# An antibody against a helix-turn-helix protein, edit by edit

## The starting pose

The starting design was an antibody Fv that sat across a helix and the adjoining turn of a helix-turn-helix domain-containing protein from Streptomycetaceae. All structures and changes in binding described here were predicted by calculation, and none was measured.

Target sequence: MAADAVRLIPRTLTLVLNDQGLSLRATAAGSGVNRQAIADLLAGRSWPDVATVARLAHFTGTNLWPDAIKIDRKRTH

Starting design: VH: QVQLQQSGDDLVKPGASVKLSCKASGYDSIYSHTDWIKQRPGQGLEWIGRIGFRRGRTYYNEIFKGKATLTVDISSSTAYIQLSSLSSEDSAVYFCARQKFPDLVMDYWGQGTSVTVSS VL: DIQMTQSPASLSASVGETVTITCRTSGDEGDDIAWYQQKQGKSPQLLVYNADTLADGVPSRFSGSGSVTQYTLKISSLQPEDFGNYYCQHPDSTRVTFGGGTKVEIK

The two are predicted to dock like this:
């Protein structure tokens, strides 16, 4: 669970920011997350915390959590 | 190791079109963009545009809209640029480069493809 | 669109000298500046990104500095392999601009 989040959240966030054409500076400004914190998260140098992921998910309009966390939602449909 | 291998040099006639390729290897291309840069002999670098592999989203320098068309083939990790209605002003070396996210810089470059438009 | 004014357009220096190249942007419209080196007949290579961070494998005699609208690339103890053209770049997700270039020649 935690190891998957460290590995998969940076990959998902990279794809989302690339798809939306967002720089680190623009993402920090829009999400309220410190620029260095975003860089560290993308590089896998830090553990993602819930508040940081939530701010980034809100700003980008996407779910950043790994598919393992989302499995129950798929099965209920 | 990261490599961008560009197609061979071309000699083309005025008014023709040419399609250049840039094959990426050593990284998963869906996480990056490929940029195209023009350099005429003895001149500086001129950014043409950018394309993402995952969705094919493009960004163009305004002066190249209508001249350049960027495409990708995800399965071969290859980016393409098509140059249309060639004239002598299009004679240049064309580079592809990987755009490194999140710093948005071009950290690996292809070897360049020389296009010569001659009468 | 961002204009990049790079100076000088050319310079001549002896091996062992320190040289400085300056890049000015028309406004603070994006991320920090990158610097590239292009040797004669070769592809450009990334030297510096985020204004002051050396790319992997770049010798420590290269250093970048600056912020907002003015940026500097410094080459300490110039070596024969440092000849070529240097370009600053304003990296942006949707609009990219290169400076006009600085040709560094040995005296």

Antibody residues are labelled HC (heavy chain) or LC (light chain), and unlabelled residues belong to the target. Numbering is sequential along each chain.

HC Tyr31 lay against Arg11, Thr14 and Leu15, and HC His33 against Asn18, while HC Arg54 and HC Arg55 formed salt bridges with Asp19. From HC CDR3, HC Phe101 and HC Pro102 covered the nonpolar patch of Leu17, Leu24 and Leu42. To one side, LC Ser93 met the turn at Gly21, and LC Asp31 and LC Asp32 paired with Arg25. Each step was made on, and compared with, the best design so far, called the parent sequence.

## The heavy-chain loops at the leucine patch and Asp19

Step 1 combined HC F101V, HC P102L and HC V105K, and predicted binding was stronger. The smaller HC Val101 kept the phenylalanine's contacts with Thr14, Leu17 and Leu42 and exchanged Asn18 for Leu24. HC Leu102 lay along Gly21, Leu22 and Ser23, whereas the proline had touched Leu24 and Leu42. HC position 105 stayed off the target. Elsewhere, the HC Lys100 backbone gained a hydrogen bond to Asn18, and LC Glu29 paired with Arg25. Removing a bulky ring and a rigid proline may have let the loop fit better, though no edit was isolated. All three were carried forward.

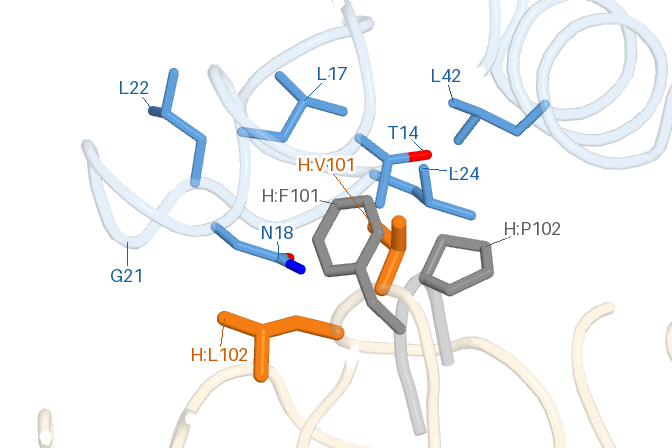
HC F101V and HC P102L, with old side chains in gray, new ones in orange, and target residues including Thr14, Leu17, Leu22, Leu24 and Leu42 in blue. Throughout, dashed lines are the polar contacts of just the one model drawn; the discussion ignores those that don't recur across predictions.

Step 2, HC R57Q with HC L104F, was disfavored by the calculation. HC Arg57 had hydrogen-bonded to the Asp19 backbone and rested on Gly21, and HC Leu104 had touched Leu24. Neither replacement held on to the target. Glutamine may have lacked the reach, or phenylalanine the shape, and both were dropped.

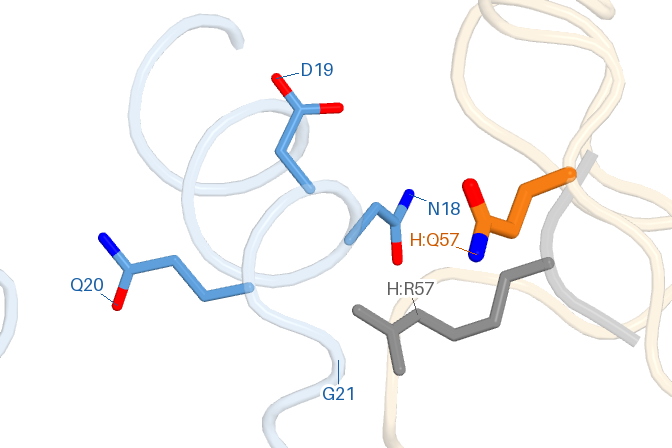
HC R57Q beside Asn18, Asp19, Gln20 and Gly21.

In step 3, HC G52N and LC G30K strengthened predicted binding. Neither glycine had made a lasting contact. Now HC Asn52 hydrogen-bonded to the Asn18 backbone, and the LC Lys30 backbone bonded to Arg25. The pose shifted: Asn18 gained hydrogen bonds from HC His33 and the HC Ile30 backbone while losing one from the HC Tyr31 backbone, and HC Arg57 lost its hold on Asp19 and Gly21. The rearranged polar network plausibly contributed, and both edits joined the parent sequence.

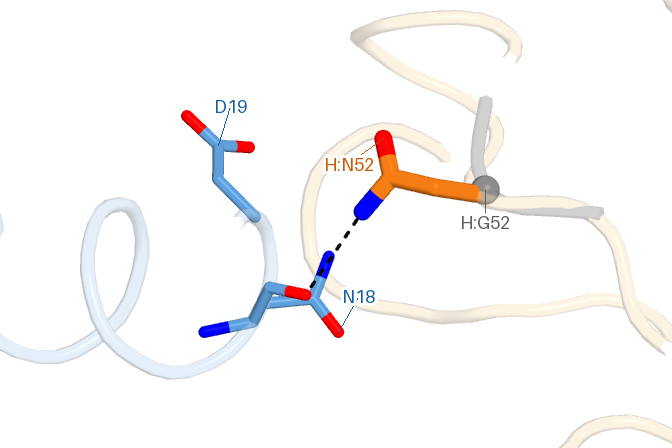
HC G52N near Asn18 and Asp19, with the old binder laid onto the new pose.

Step 4 paired HC S32Q with HC R55K, and predicted binding weakened. HC Lys55 still lay against Asp19 but lacked the arginine's salt bridge, while HC position 32 only grazed Asn18 before and after. The lost bridge was the visible change, but the larger glutamine could equally have disturbed its own loop. Neither edit was kept.

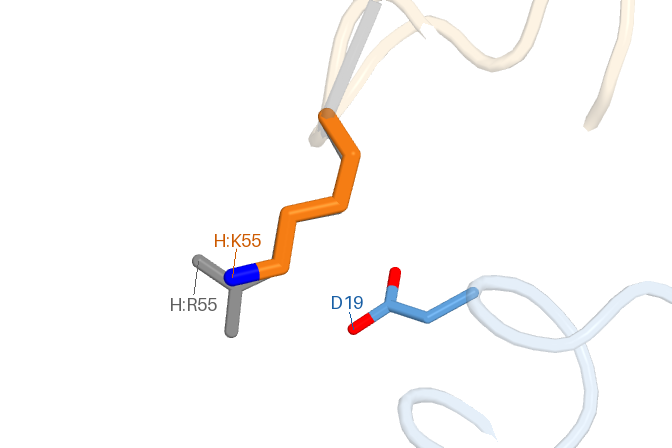
HC R55K next to Asp19.

Step 5 made the single edit HC R54K, which left predicted binding much weaker. HC Arg54 had rested on Leu15 and formed a salt bridge with Asp19, whereas lysine scarcely reached Asp19. Since the charge was unchanged, the position probably depended on arginine's length and flat guanidinium group, which can lie against a nonpolar surface while bonding to a carboxylate. The arginine stayed.

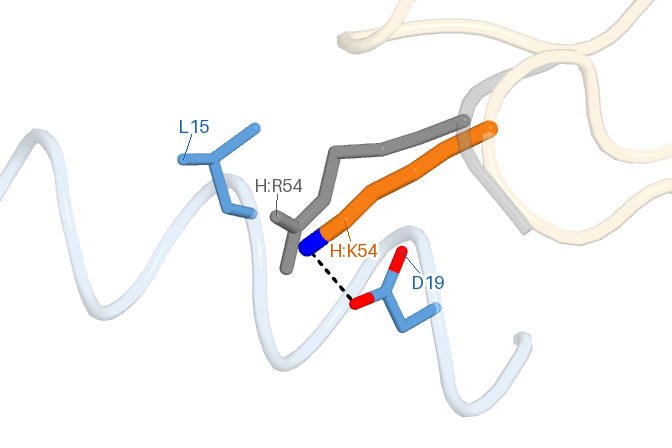
HC R54K with Leu15 and Asp19.

## The helix face and the turn at Gly21

HC I30V and HC V101D, in step 6, were strongly disfavored. The shorter HC Val30 only brushed Leu15 and lost the backbone hydrogen bond to Asn18. HC Val101, which in the shifted pose sat against Asn18, Gly21 and Leu22, gave way to an aspartate that merely grazed Leu24. Burying a carboxylate without a partner is costly, which may explain its withdrawal. A new salt bridge from LC Asp32 to Arg35 did not compensate, and the pair was discarded.

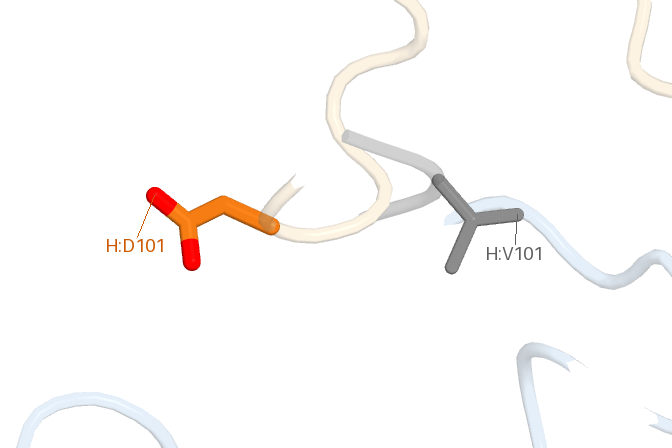
HC V101D, with the old binder laid onto the new pose and no target residue near enough to draw.

Step 7 tested HC Y31L alone and gave weaker predicted binding. Tyrosine had covered Arg11, Thr14 and Leu15 and hydrogen-bonded to Arg11. Leucine kept Thr14 and Leu15 but let go of Arg11, which paired with HC Asp28. Its backbone bonded to Asn18, while HC Ile30, HC His33 and HC Val101 lost contacts there. A flat ring seems to have seated this loop on the helix better than a branched side chain, and tyrosine was retained.

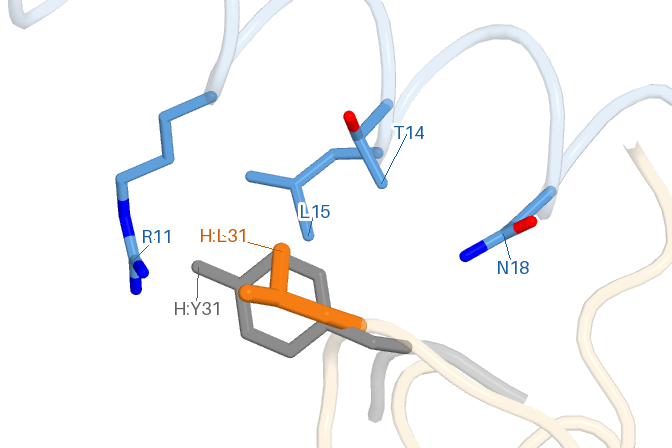
HC Y31L against Arg11, Thr14, Leu15 and Asn18.

Step 8 introduced HC N52A and LC N50S, a pair the calculation disfavored. Alanine has no polar side chain, and the hydrogen bond to the Asn18 backbone disappeared. LC Ser50 lost only a glancing contact with Arg35. That made HC position 52 the likelier cause, although the edits were not separated. The parent sequence stood.

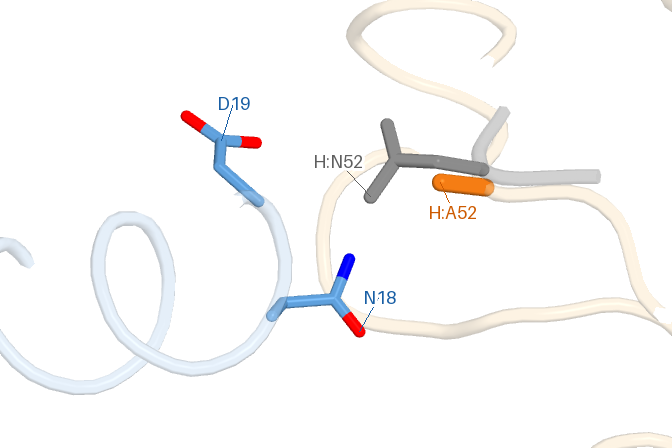
HC N52A beside Asn18 and Asp19.

With HC Y59K and LC S93L in step 9, predicted binding became much weaker. HC position 59 had no stable contact in either form. LC Leu93 spread over Gly21, Leu22 and Ser23, where serine had met only Gly21. Meanwhile LC Asp31 lost its salt bridge to Arg25, and LC Asp32 gained one to Arg35. The leucine may have crowded the turn, or the tyrosine may have supported the antibody's own structure. Despite the wider contact, neither edit went forward.

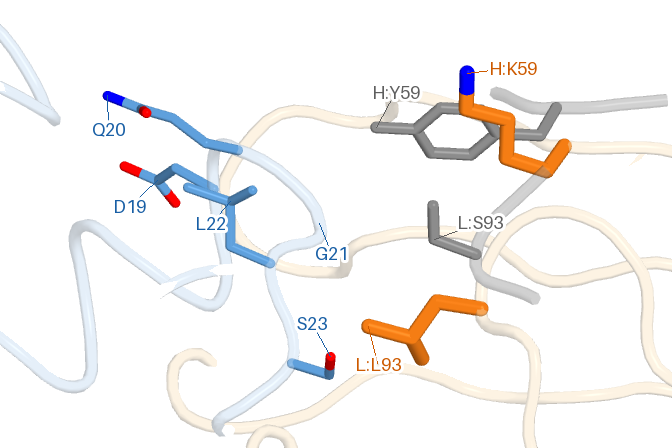
LC S93L and HC Y59K around the target stretch from Asp19 to Ser23.

## The Arg25 edge and the nonpolar contacts

Step 10, HC S29V with LC D31R, was favored by the calculation. HC position 29 remained away from the target. LC Asp31 had hydrogen-bonded to Ser23 and paired with Arg25, and its arginine replacement made no lasting contact, although LC Lys30 now leaned on Arg25. The contacts do not explain the gain, but that salt bridge was evidently dispensable here. Both edits entered the parent sequence.

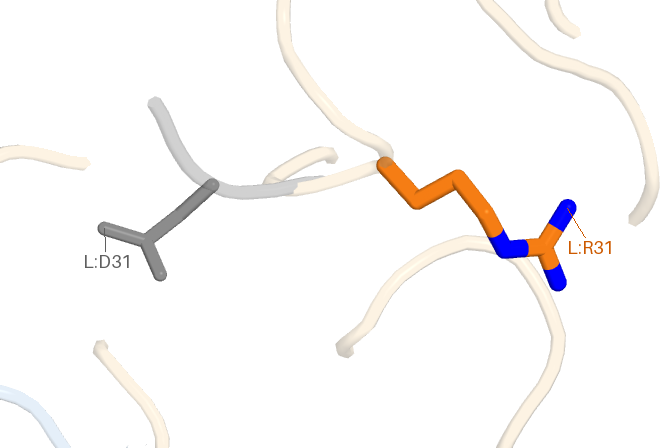
LC D31R, with the old binder superimposed on the new pose and no target residue within drawing range.

Step 11 brought HC Y31W and HC L102T, and predicted binding was far weaker. In the parent sequence, HC Tyr31 lay on Arg11, Thr14 and Leu15, while HC Leu102 sat against Leu17 and Leu42 and shared a backbone-to-backbone hydrogen bond with Leu24. The edited antibody could not be placed reliably, so its contacts are unknown. Tryptophan may have been too large for the helix face, or threonine too small and polar for the leucine patch. Both were set aside.

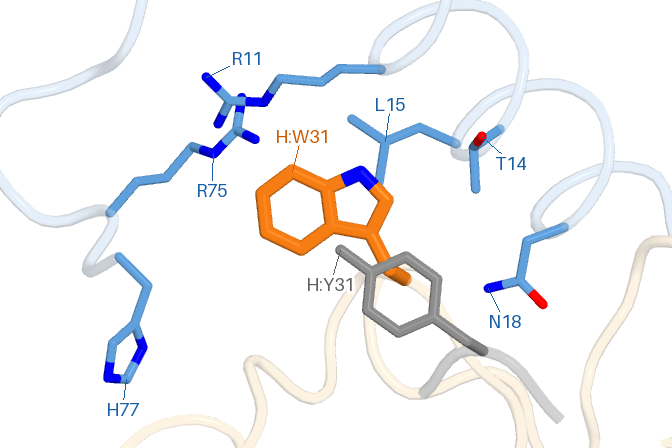
HC Y31W with target residues including Arg11, Thr14, Leu15 and Asn18.

In step 12, HC Q99F by itself made predicted binding stronger. Neither glutamine nor phenylalanine engaged the target steadily, but HC Asn52 moved its hydrogen bond from the Asn18 backbone to Asp19. The effect was presumably indirect, perhaps through firmer packing at the base of HC CDR3. The edit was carried forward.

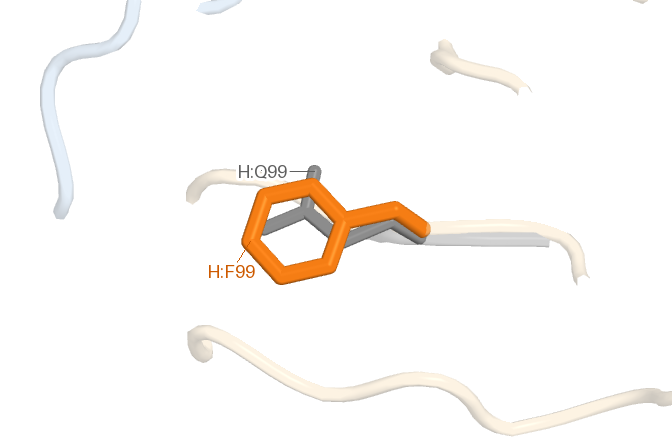
HC Q99F, with no target residue close enough to appear.

## The side chains flanking Asn18 and Asp19

Step 13, HC H33Q with HC R57T, left predicted binding about the same. Glutamine kept the histidine's hydrogen bond to the Asn18 backbone but not the one to its side chain. Threonine gave up only the arginine's faint touch on Asp19. Since HC Arg57 had largely disengaged in step 3, it probably had little left to contribute. The parent sequence was unchanged.

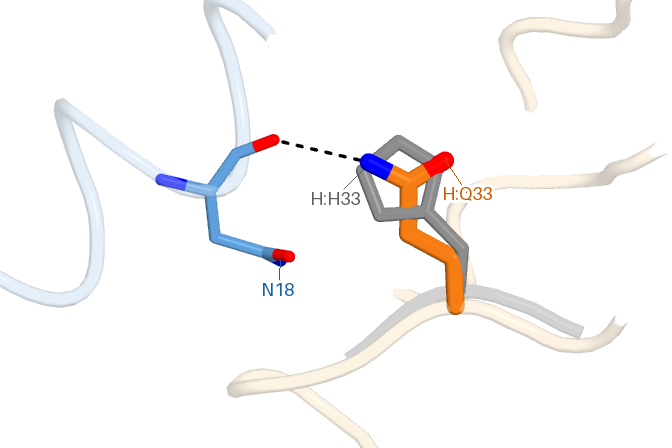
HC H33Q next to Asn18.

HC Y31F and HC S32T followed in step 14, with no clear change in predicted binding. Phenylalanine covered Thr14 and Leu15, as tyrosine did, and also reached Arg11, which tyrosine had by then left. HC Thr32 grazed Asn18 as serine had. Taken with step 7, this suggested that the ring at HC position 31 mattered more than its hydroxyl. The edits were not adopted.

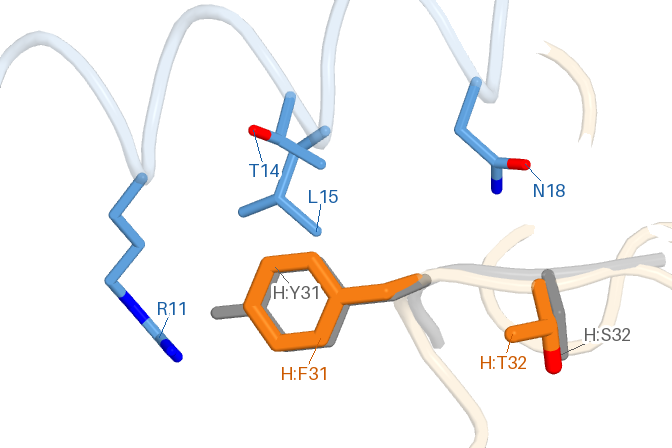
HC Y31F and HC S32T alongside Arg11, Thr14, Leu15 and Asn18.

Step 15 combined HC S32T with LC E29I and was neither favored nor disfavored. Threonine again only brushed Asn18, and the HC Ile30 backbone bond to that residue lapsed. LC Glu29 no longer held Arg25, and isoleucine made no contact in its place. Both positions appeared peripheral, and the parent sequence remained.

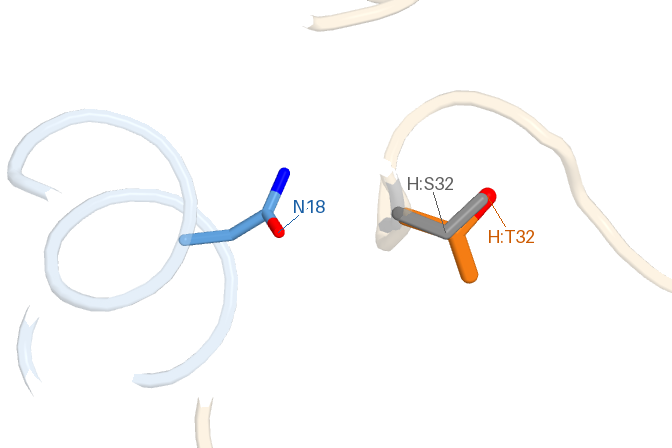
HC S32T near Asn18.

Step 16 made HC R55I and LC R95L, and predicted binding stayed roughly level. Isoleucine lay against Asp19 without the arginine's salt bridge, and HC Arg54 kept its own bridge while losing close packing with Leu15 and Asp19. LC position 95 was off the target throughout. Unless the edits offset each other, the charge at HC position 55 was dispensable, which cautions against blaming step 4 on that bridge alone. Neither edit was taken up.

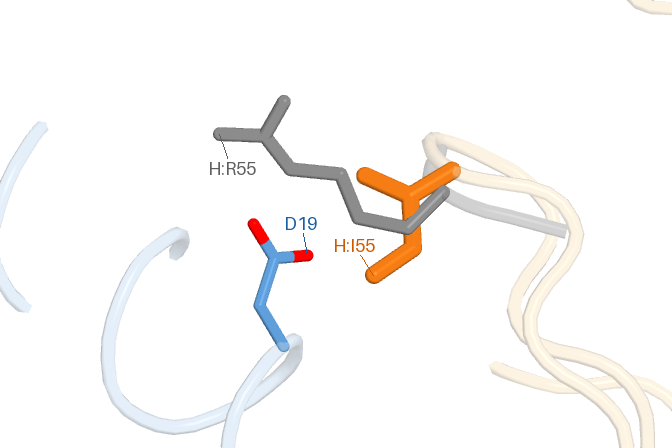
HC R55I beside Asp19.

## The whole interface

The best design was the parent sequence from step 12, with much stronger predicted binding than the start and a confidently modelled interface. It carried HC S29V, G52N, Q99F, F101V, P102L and V105K, together with LC G30K and D31R.

Final design: VH: QVQLQQSGDDLVKPGASVKLSCKASGYDVIYSHTDWIKQRPGQGLEWIGRINFRRGRTYYNEIFKGKATLTVDISSSTAYIQLSSLSSEDSAVYFCARFKVLDLKMDYWGQGTSVTVSS VL: DIQMTQSPASLSASVGETVTITCRTSGDEKRDIAWYQQKQGKSPQLLVYNADTLADGVPSRFSGSGSVTQYTLKISSLQPEDFGNYYCQHPDSTRVTFGGGTKVEIK

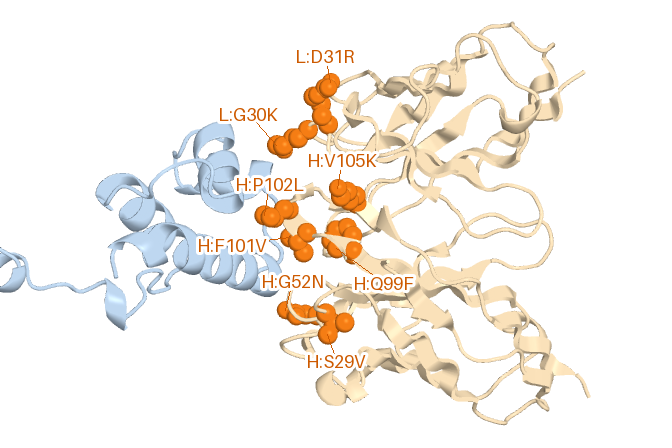
The final complex, with the target in pale blue, the antibody in pale orange and side chains that differ from the start as orange spheres.

Along the target helix, the predictions favor arginine at HC position 54 to span Leu15 and Asp19, and a tyrosine or phenylalanine ring at HC position 31 over Thr14 and Leu15. Single edits support both positions, as well as phenylalanine behind the interface at HC position 99. Combined edits point less directly to hydrogen-bonding side chains at HC positions 33 and 52 for Asn18 and Asp19. They also point to aliphatic ones at HC positions 30, 101 and 102 for Leu15, the turn and the leucine patch, respectively. At the edge, LC Lys30 and LC Asp32 held Arg25 without a further acidic partner.

The predictions disfavor lysine at HC position 54 and leucine at HC position 31. With less certainty about the individual cause, they also argue against aspartate at HC position 101, threonine at HC position 102, tryptophan at HC position 31 and leucine at LC position 93. Overall, they favor side chains that fit the helix and its turn over simply adding contacts or conserving charge.